# Fitting a helical minibinder to the sheet of an ImmA/IrrE metallo-endopeptidase

This site on the ImmA/IrrE family metallo-endopeptidase from Clostridium paraputrificum poses a problem of mixed chemistry. Its strands display aliphatic and aromatic side chains, while arginines and polar amides lie around them. A binder has to cover the greasy surface without stripping those polar groups of water and leaving them unpaired. Here a 94-residue minibinder meets the site with its first two helices.

Target sequence: MKRIYELVQQLVKDYNTNDPFILCEELNITYIICNLHPDIHGIYQRASRYSLIFINRELSTEDKYKVCSHELGHALLHADINNYFLMKSNSSHNTSYENDAEEFSKILLQYNHSQS

Starting binder: SKEALAAVRNLVGLVRYAAEQAYKDPTLERFRDVFRAGKLAKKILRDYIKESVGTPEYEAFKALLKEVEELEKEVLKLAKKHITEEELEKILSE

In silico complex, binder last:
């Protein structure tokens, strides 16, 4: 909780934005909006030096922002593991990694940097 | 490495899925999805091919690159029937 908040605070301070797409660009994280199976909202995948975010094209603009932010959370919080994370439409069971990414997303998208 | 090969297989699977969707609904956006995913896949595959020389994964990476190229070639033929040359040139240059 506090660790994730401090990370978001630092990102917004360093880049003057809470927009996850702009942050991906600044951090050299590649994102693609593309066709995915309807059950899959987003994918984070690290492939050697590439950090990749895939976002389901059929999602609303709001949900695209949530997915991008969630997957950015994986890129920043779980970067020391060479992992594959899949964000599904039906998330009846969450790991601690998924809880971290969701908390990151919530804090980032609602961040009010006038308070920092 | 085996993790890298698995990751690229997933990426090529996304290109394949996008191509299947373009065959079902041949629109500009569906074609754009194929070529964007394909371009990314090829960039990453070319890196892995260079890095994997002398390893068991080398031939697998090369086969995956060939698959992406073949998928794009077939989708290109389809796109020429459904969108203008100007539209096609635009999405290929992206």
């Amino acid at each position: 909780m506090k660790r994730i908040y401090e990370l978001v605070q630092q990102l917004v301070k360093d880049y003057n934005t809470n927009d996850p797409f702009i942050l991906c660009e600044e951090l050299n994280i590649t994102y693609i909006i593309c066709n995915l199976h309807p059950d899959i909202h987003g994918i984070y995948q690290r492939a050697s030096r590439y950090s990749l975010i895939f976002i389901n094209r059929e999602l609303s603009t709001e949900d695209k922002y949530k997915v991008c932010s969630h997957e950015l959370g994986h890129a920043l919080l779980h970067a020391d593991i060479n992992n594959y994370f899949l964000m599904k439409s039906n998330s009846s069971h969450n790991t601690s990694y998924e809880n971290d990414a969701e908390e990151f997303s919530k804090i980032l998208l609602q961040y009010n940097h006038s308070q920092s | 490495s085996k993790e890298a090969l698995a990751a690229v297989r997933n990426l090529v699977g996304l290109v394949r899925y996008a191509a299947e969707q373009a065959y079902k609904d041949p629109t500009l956006e569906r074609f754009r999805d194929v070529f964007r995913a394909g371009k990314l896949a090829k960039k990453i595959l070319r890196d892995y091919i260079k890095e994997s020389v002398g390893t068991p994964e080398y031939e697998a990476f090369k086969a995956l690159l060939k698959e992406v190229e073949e998928l794009e070639k077939e989708v290109l033929k389809l796109a020429k029937k459904h969108i203008t040359e100007e539209e096609l040139e635009k999405i290929l240059s992206e």

Every structure and outcome here reflects how a prediction model sees the interface, and none comes from the bench. Each mutant is made from the best design so far, called the baseline, and is judged against it.

## L11→M/D47→F

Binder L11, on helix 1, rests against target F54. Binder D47, on helix 2, forms a salt bridge with target R49 and hydrogen-bonds to Y50 while lying against it. The binder bearing L11→M/D47→F is predicted to fall far short of the baseline. No reliable pose emerges, so the new contacts are unknown. Phenylalanine cannot replace the carboxylate's polar interactions, which is a plausible cause, but the pair does not separate the edits.

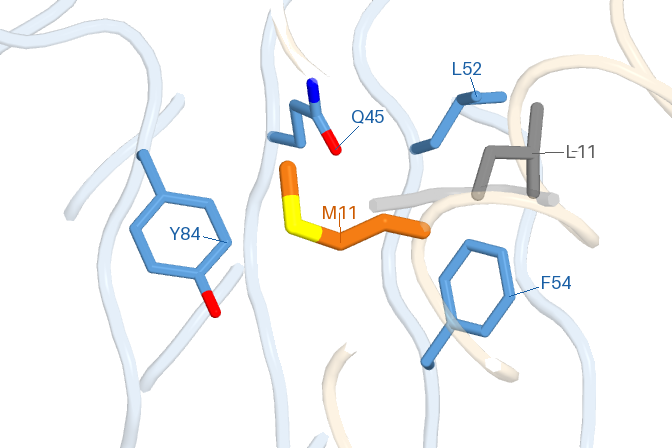
L11→M, with the old side chain in gray, the new one in orange, and target Q45, L52, F54 and Y84 in blue. In every panel, a dashed line is a polar contact in that particular model; the text counts only contacts that most of the models share.

## N10→M

Binder N10, on helix 1, only grazes target Q45 and Y84. In the prediction, N10→M lowers affinity. The mutant cannot be placed with confidence, and such slight original contacts do little to explain the loss. A small polar amide may simply suit the neighborhood of a glutamine better than a long nonpolar chain.

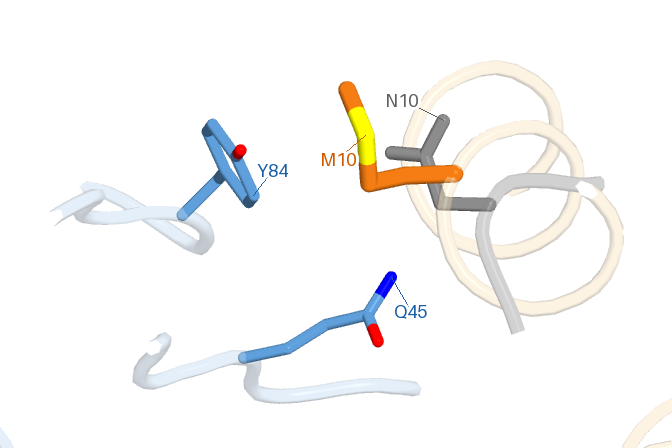
N10→M beside target Q45 and Y84.

## D47→N

This edit keeps the size of binder D47 but removes the charge it presents to target R49 and Y50. Following D47→N, the modelled complex shows impaired binding. There is no dependable pose to inspect, but asparagine can still hydrogen-bond and cannot form a salt bridge, so the charge is probably what matters.

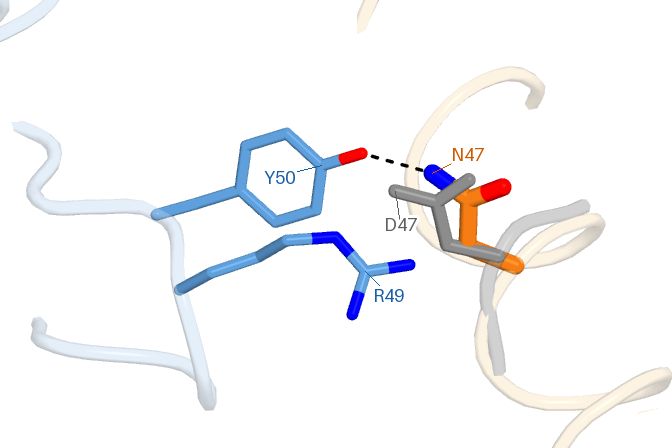
D47→N with target R49 and Y50.

## Y17→S/R36→W

Binder Y17, on helix 1, lies along the target loop of N35, L36 and H37, while binder R36, on helix 2, just brushes target I32. Checked in silico, Y17→S/R36→W looks like a severe downgrade. The docking is left uncertain. Serine is probably too short to cover the loop as the ring does, although the bulky tryptophan could also contribute.

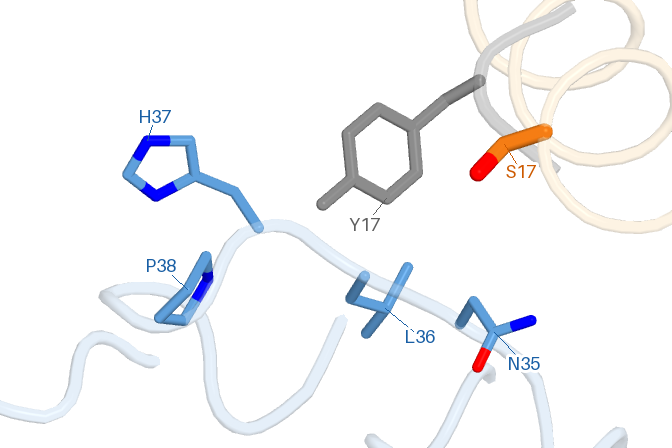
Y17→S against target N35, L36, H37 and P38.

## I44→F

Binder I44, on helix 2, nestles against target Y50 and L52. The computed effect of I44→F on binding, judged against the baseline, is a reduction. The model settles on no trustworthy arrangement. Both side chains are hydrophobic, so shape is the likely difficulty, with a rigid ring fitting poorly where a compact branched chain sits.

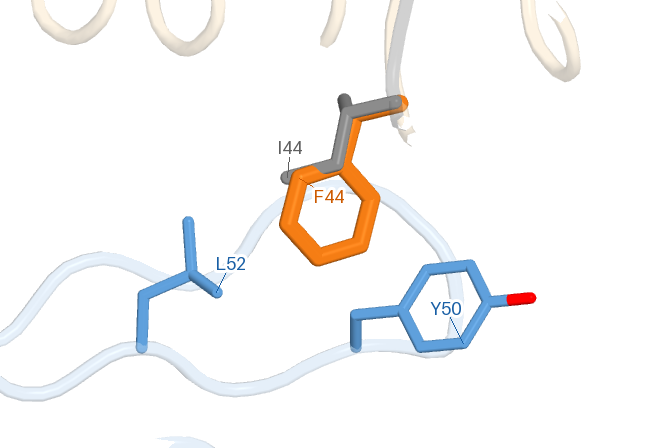
I44→F next to target Y50 and L52.

## A7→S/R30→Y

Binder A7, on helix 1, touches target Q45 and makes a backbone hydrogen bond to it. Binder R30, on helix 2, leans on target N35 and forms a salt bridge with E58. A7→S/R30→Y is predicted to be unfavorable for binding. Without a firm pose, the cost could lie in the lost charge pair, the added hydroxyl at a close contact, or both.

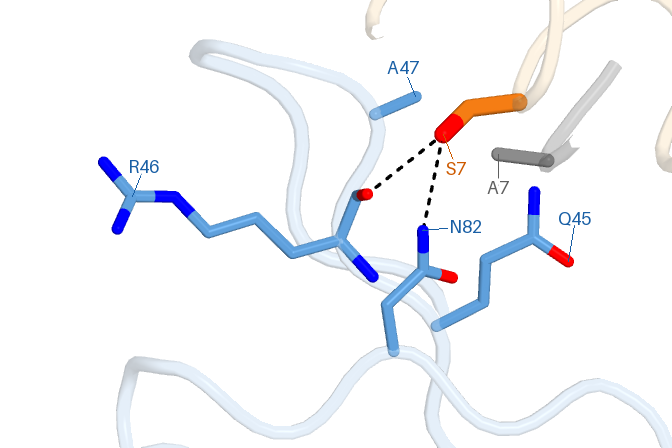
A7→S among target Q45, R46, A47 and N82.

## Y17→I

Here binder Y17 stays hydrophobic but gives up the ring that covers target N35, L36 and H37. The binder bearing Y17→I underperforms the baseline in the prediction. Its placement is unresolved, but the result suggests that this loop needs more than grease, perhaps the reach, flat face or hydroxyl of tyrosine.

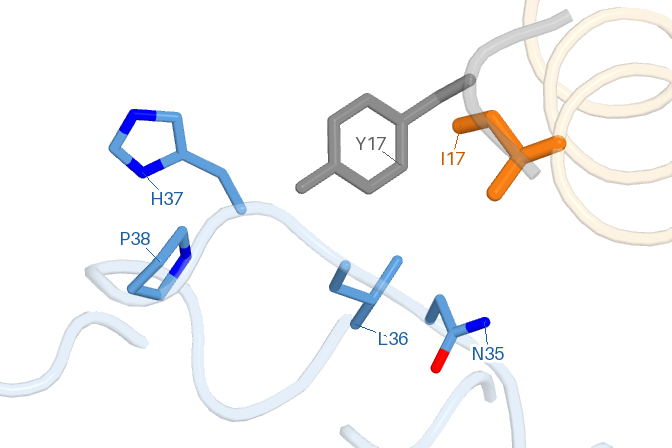
Y17→I beside target N35, L36, H37 and P38.

## N10→L/I44→F

Binder N10 sits at the fringe of target Q45 and Y84, and binder I44 contacts target Y50 and L52. Together, these edits lower the expected affinity. Again the new contacts cannot be read reliably. I44→F is unfavorable alone and could account for the result; leucine at position 10 evidently does not rescue it.

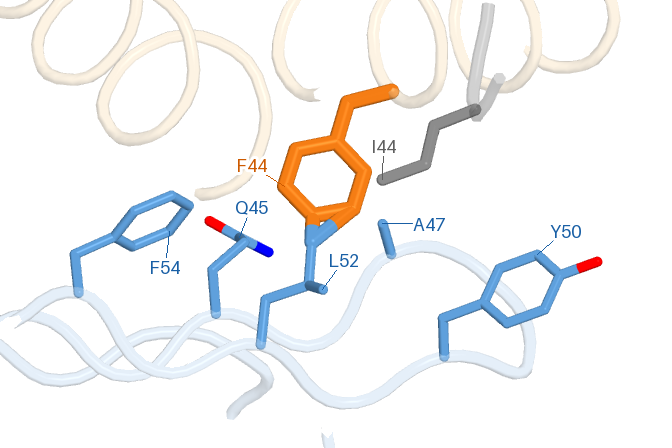
I44→F with target Q45, A47, Y50, L52 and F54.

## Y48→M

Binder Y48, on helix 2, lies against target A47 and S48 and hydrogen-bonds to their backbone. Following Y48→M, the complex shows improved predicted binding, and this mutant becomes the baseline.

M48 keeps only the contact with target S48, so the contacts alone do not explain the gain. A flexible methionine may fit the end of this strand more easily than a ring. Hydrogen bonds can also be worth little when they merely replace bonds to water.

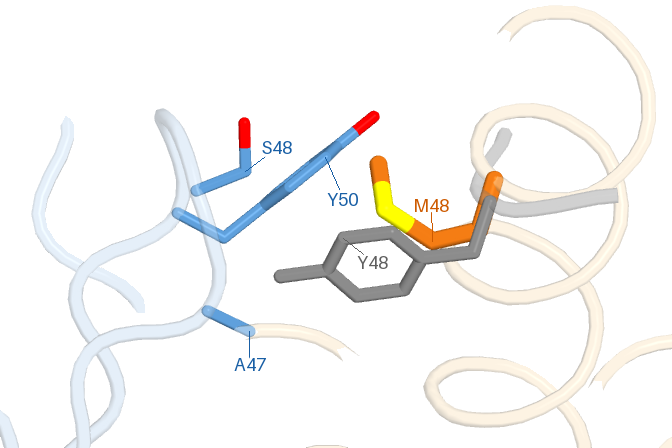
Y48→M near target A47, S48 and Y50.

## E29→N

Binder E29, on helix 2, rests against target R57. On computation, E29→N looks like a wash, and it is not carried forward. N29 hardly reaches the arginine, but binder D33 gains close packing against it, which may make up for the lost contact.

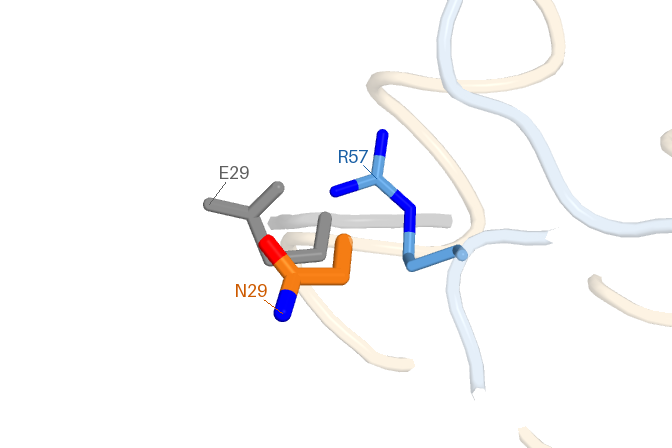
E29→N beside target R57.

## A4→R

Binder A4, early in helix 1, makes only glancing contact with target S48. Relative to the baseline, the modelled effect of A4→R is a reduction in binding. R4 does settle against S48, so added contact is not enough. Confining a long, charged side chain without an acidic partner may cost more than it returns.

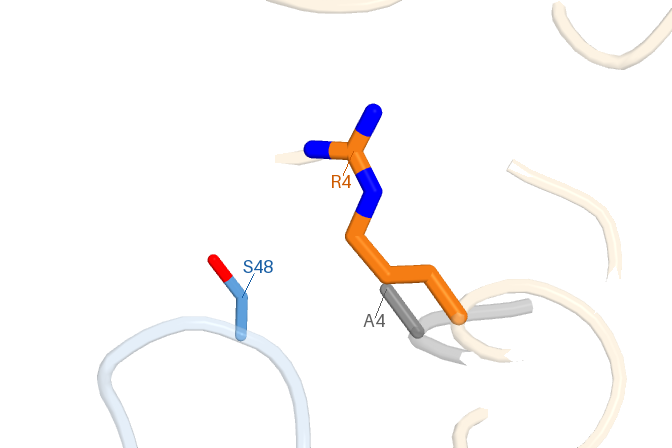
A4→R next to target S48.

## A4→R/A37→I

Both binder alanines are marginal to the interface: A4 skims target S48, and A37, on helix 2, scarcely reaches target I32. A4→R/A37→I is predicted to be strongly favorable for binding, and both edits join M48 in the baseline.

I37 now fits against target I32, C34 and F54, while R4 only brushes S48. Elsewhere, binder N10 gains a hydrogen bond to target Q45 and binder L11 reaches target L52, although binder R30 leaves target N35. Since A4→R alone is unfavorable in the same background, the gain most likely comes from isoleucine filling hydrophobic space that alanine leaves open.

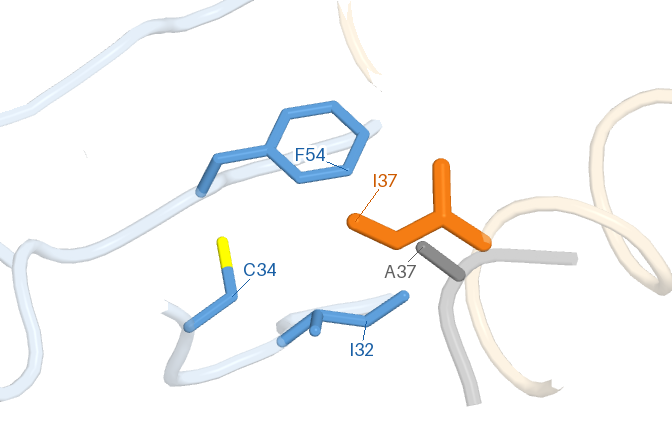
A37→I with target I32, C34 and F54.

## L40→P

Binder L40 lies within helix 2 and, in this baseline, contacts target L52. The binder bearing L40→P is computed to do worse than the baseline. P40 still touches L52, and binder I44 picks up target A47. However, binder A7 loses its packing against target Q45 and A47, binder N10 loses its hydrogen bond, and binder R36 comes close to the like charge of target R57. Proline lacks the backbone NH that a helix uses, so these scattered changes may reflect a distorted helix.

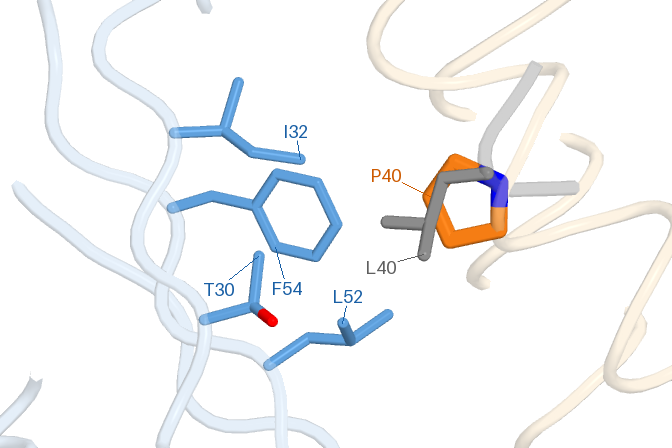
L40→P among target T30, I32, L52 and F54.

## N10→L/E29→L

Binder N10 now hydrogen-bonds to target Q45, and binder E29 forms a salt bridge with target R57. Replacing both with leucine sharply lowers predicted affinity. L10 lies against Q45 and Y84, L29 stays against R57, and binder A7 gains a backbone hydrogen bond to Q45. Nonpolar contact seems a poor substitute for the polar interactions, though the loss cannot be assigned to either edit.

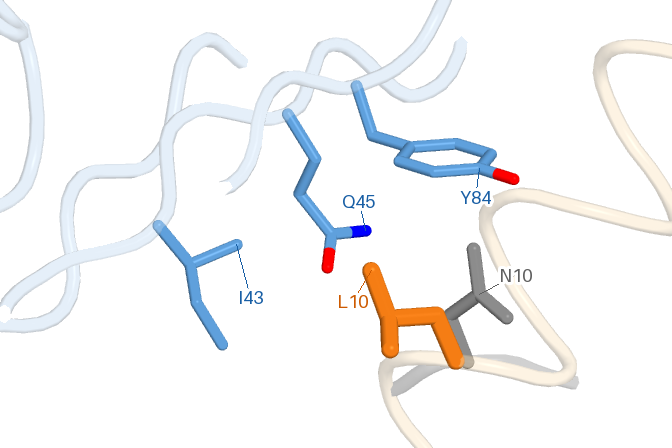
N10→L near target I43, Q45 and Y84.

## N10→D/E29→D

These edits put a charge on binder N10, the partner of target Q45, and shorten binder E29, the partner of target R57. Following N10→D/E29→D, modelled binding is impaired. D10 touches target Y84 but loses the bond to Q45, which the backbone of binder A7 now engages. D29 contacts R57 without a salt bridge. Either loss could matter; at position 10, aspartate lacks the hydrogen-bond donor that asparagine offers.

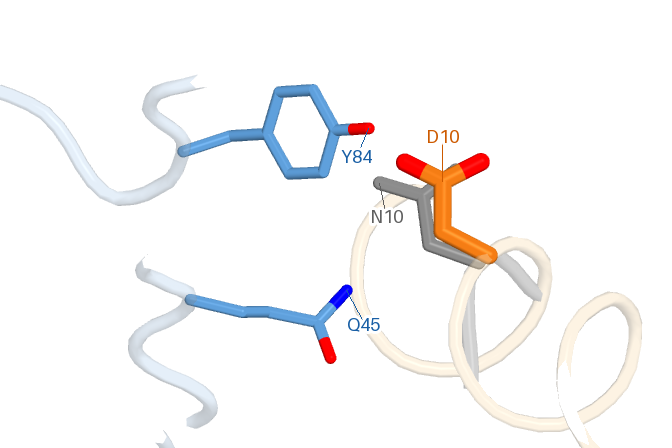
N10→D with target Q45 and Y84.

## Y17→I in the R4/I37/M48 background

In this baseline, binder Y17 covers target L36 and H37 and hydrogen-bonds to the H37 backbone. Evaluated computationally, Y17→I looks like a major downgrade. I17 makes no lasting contact with the target, and binder L14 comes away from target I43. New hydrogen bonds from binder A7 and R30, to target Q45 and N35 respectively, do not compensate. Isoleucine appears too short to reach the loop, in keeping with the earlier mutants at this position.

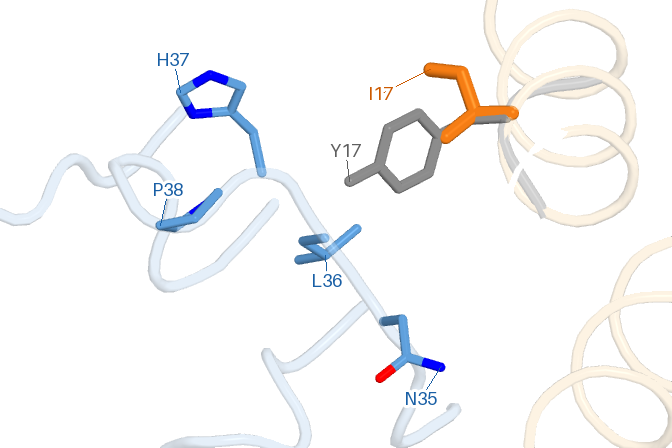
Y17→I alongside target N35, L36, H37 and P38.

## L11→M/E29→D

Binder L11 sits against target L52 and F54, and binder E29 pairs with target R57. The predicted effect of L11→M/E29→D is about neutral, so the baseline stands. M11 keeps L52 but not F54, and D29 touches R57 without the salt bridge.

Unless the edits offset each other, both are tolerated. That points toward N10→D as the liability in N10→D/E29→D. More tentatively, since the background differs, it points toward D47→F in L11→M/D47→F.

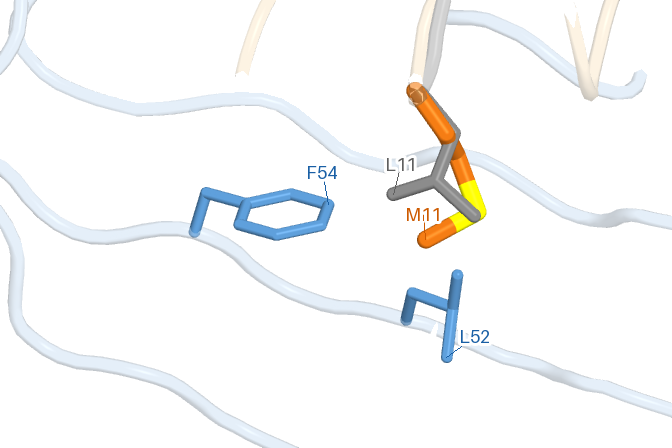
L11→M beside target L52 and F54.

## D33→N

Binder D33, on helix 2, touches target C34, hydrogen-bonds to the N35 backbone and forms a salt bridge with R57. D33→N is strongly unfavorable for binding in the model. N33 still hydrogen-bonds to N35 and R57, but the charge pair and the C34 contact are gone.

Helix 1 contacts change too. Binder A7, N10 and L11 lose their respective interactions with target A47, Q45 and L52, while A7 bonds to Q45 and binder Y17 reaches target N35. The carboxylate probably helps set the position of the whole binder in a way that a neutral amide cannot.

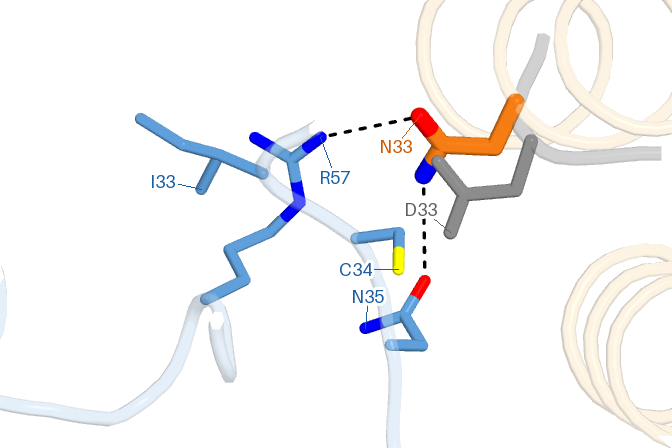
D33→N among target I33, C34, N35 and R57.

## E29→S/K43→Y

Binder E29 pairs with target R57, and binder K43, farther along helix 2, lies against target Y50. The binder bearing E29→S/K43→Y is predicted to perform far below the baseline. S29 hydrogen-bonds to R57 and Y43 still contacts Y50, while target Q45 trades its bond with binder N10 for a backbone bond with binder A7. The tolerance of position 29 for asparagine and apparently aspartate casts suspicion on K43→Y, but neither edit is tested alone.

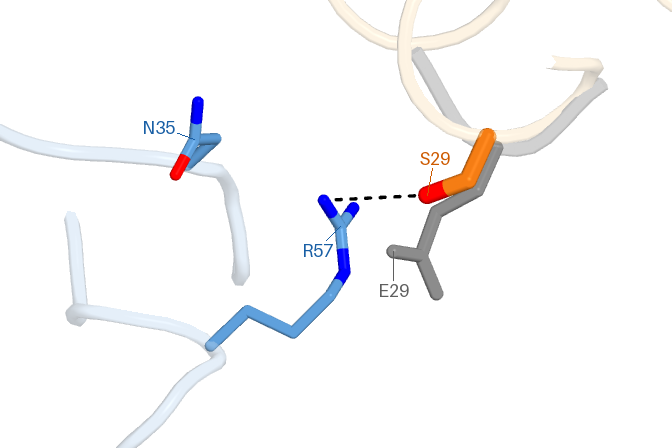
E29→S near target N35 and R57.

## What this target wants from a binder

The best design of the series carries A4→R/A37→I/Y48→M. It is predicted to bind far better than the start, and its interface is modelled with confidence.

Final binder: SKERLAAVRNLVGLVRYAAEQAYKDPTLERFRDVFRIGKLAKKILRDMIKESVGTPEYEAFKALLKEVEELEKEVLKLAKKHITEEELEKILSE

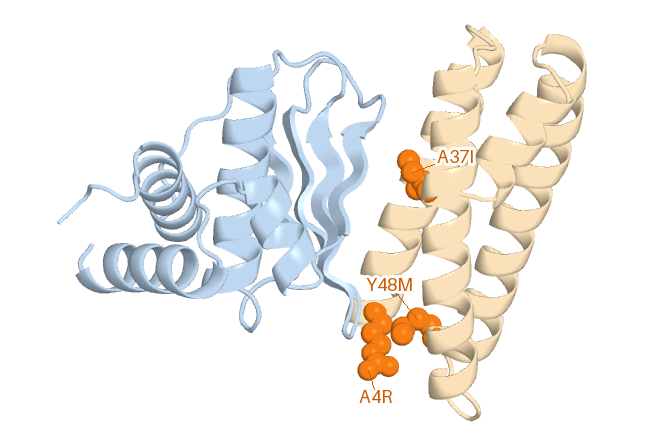
The final complex, with the target in pale blue, the binder in pale orange and the side chains that differ from the start as orange spheres.

The predictions favor an aliphatic center laid across the target's strands. Binder I37 covers target I32, C34 and F54, and binder L11, L14, L40 and I44 extend the patch over target I43, Y50, L52 and F54. Fit seems to count for more than bulk: isoleucine is preferred to alanine at binder position 37 and to phenylalanine at 44, and methionine to tyrosine at 48. Binder R4 is carried along with no evidence that it helps.

Around that center, the predictions favor specific polar partners. These are aspartates at binder positions 33 and 47, facing target R57 and R49, and a tyrosine at 17 that reaches the loop around target H37. Asparagine is the preferred residue among those tried at 10, beside target Q45, whereas position 29 seems more forgiving.

The changes to avoid are neutralizing either aspartate, shortening Y17, making position 10 nonpolar and putting proline at 40 in helix 2. Tyrosine at 43 also deserves caution, though the evidence against it comes only from a paired edit.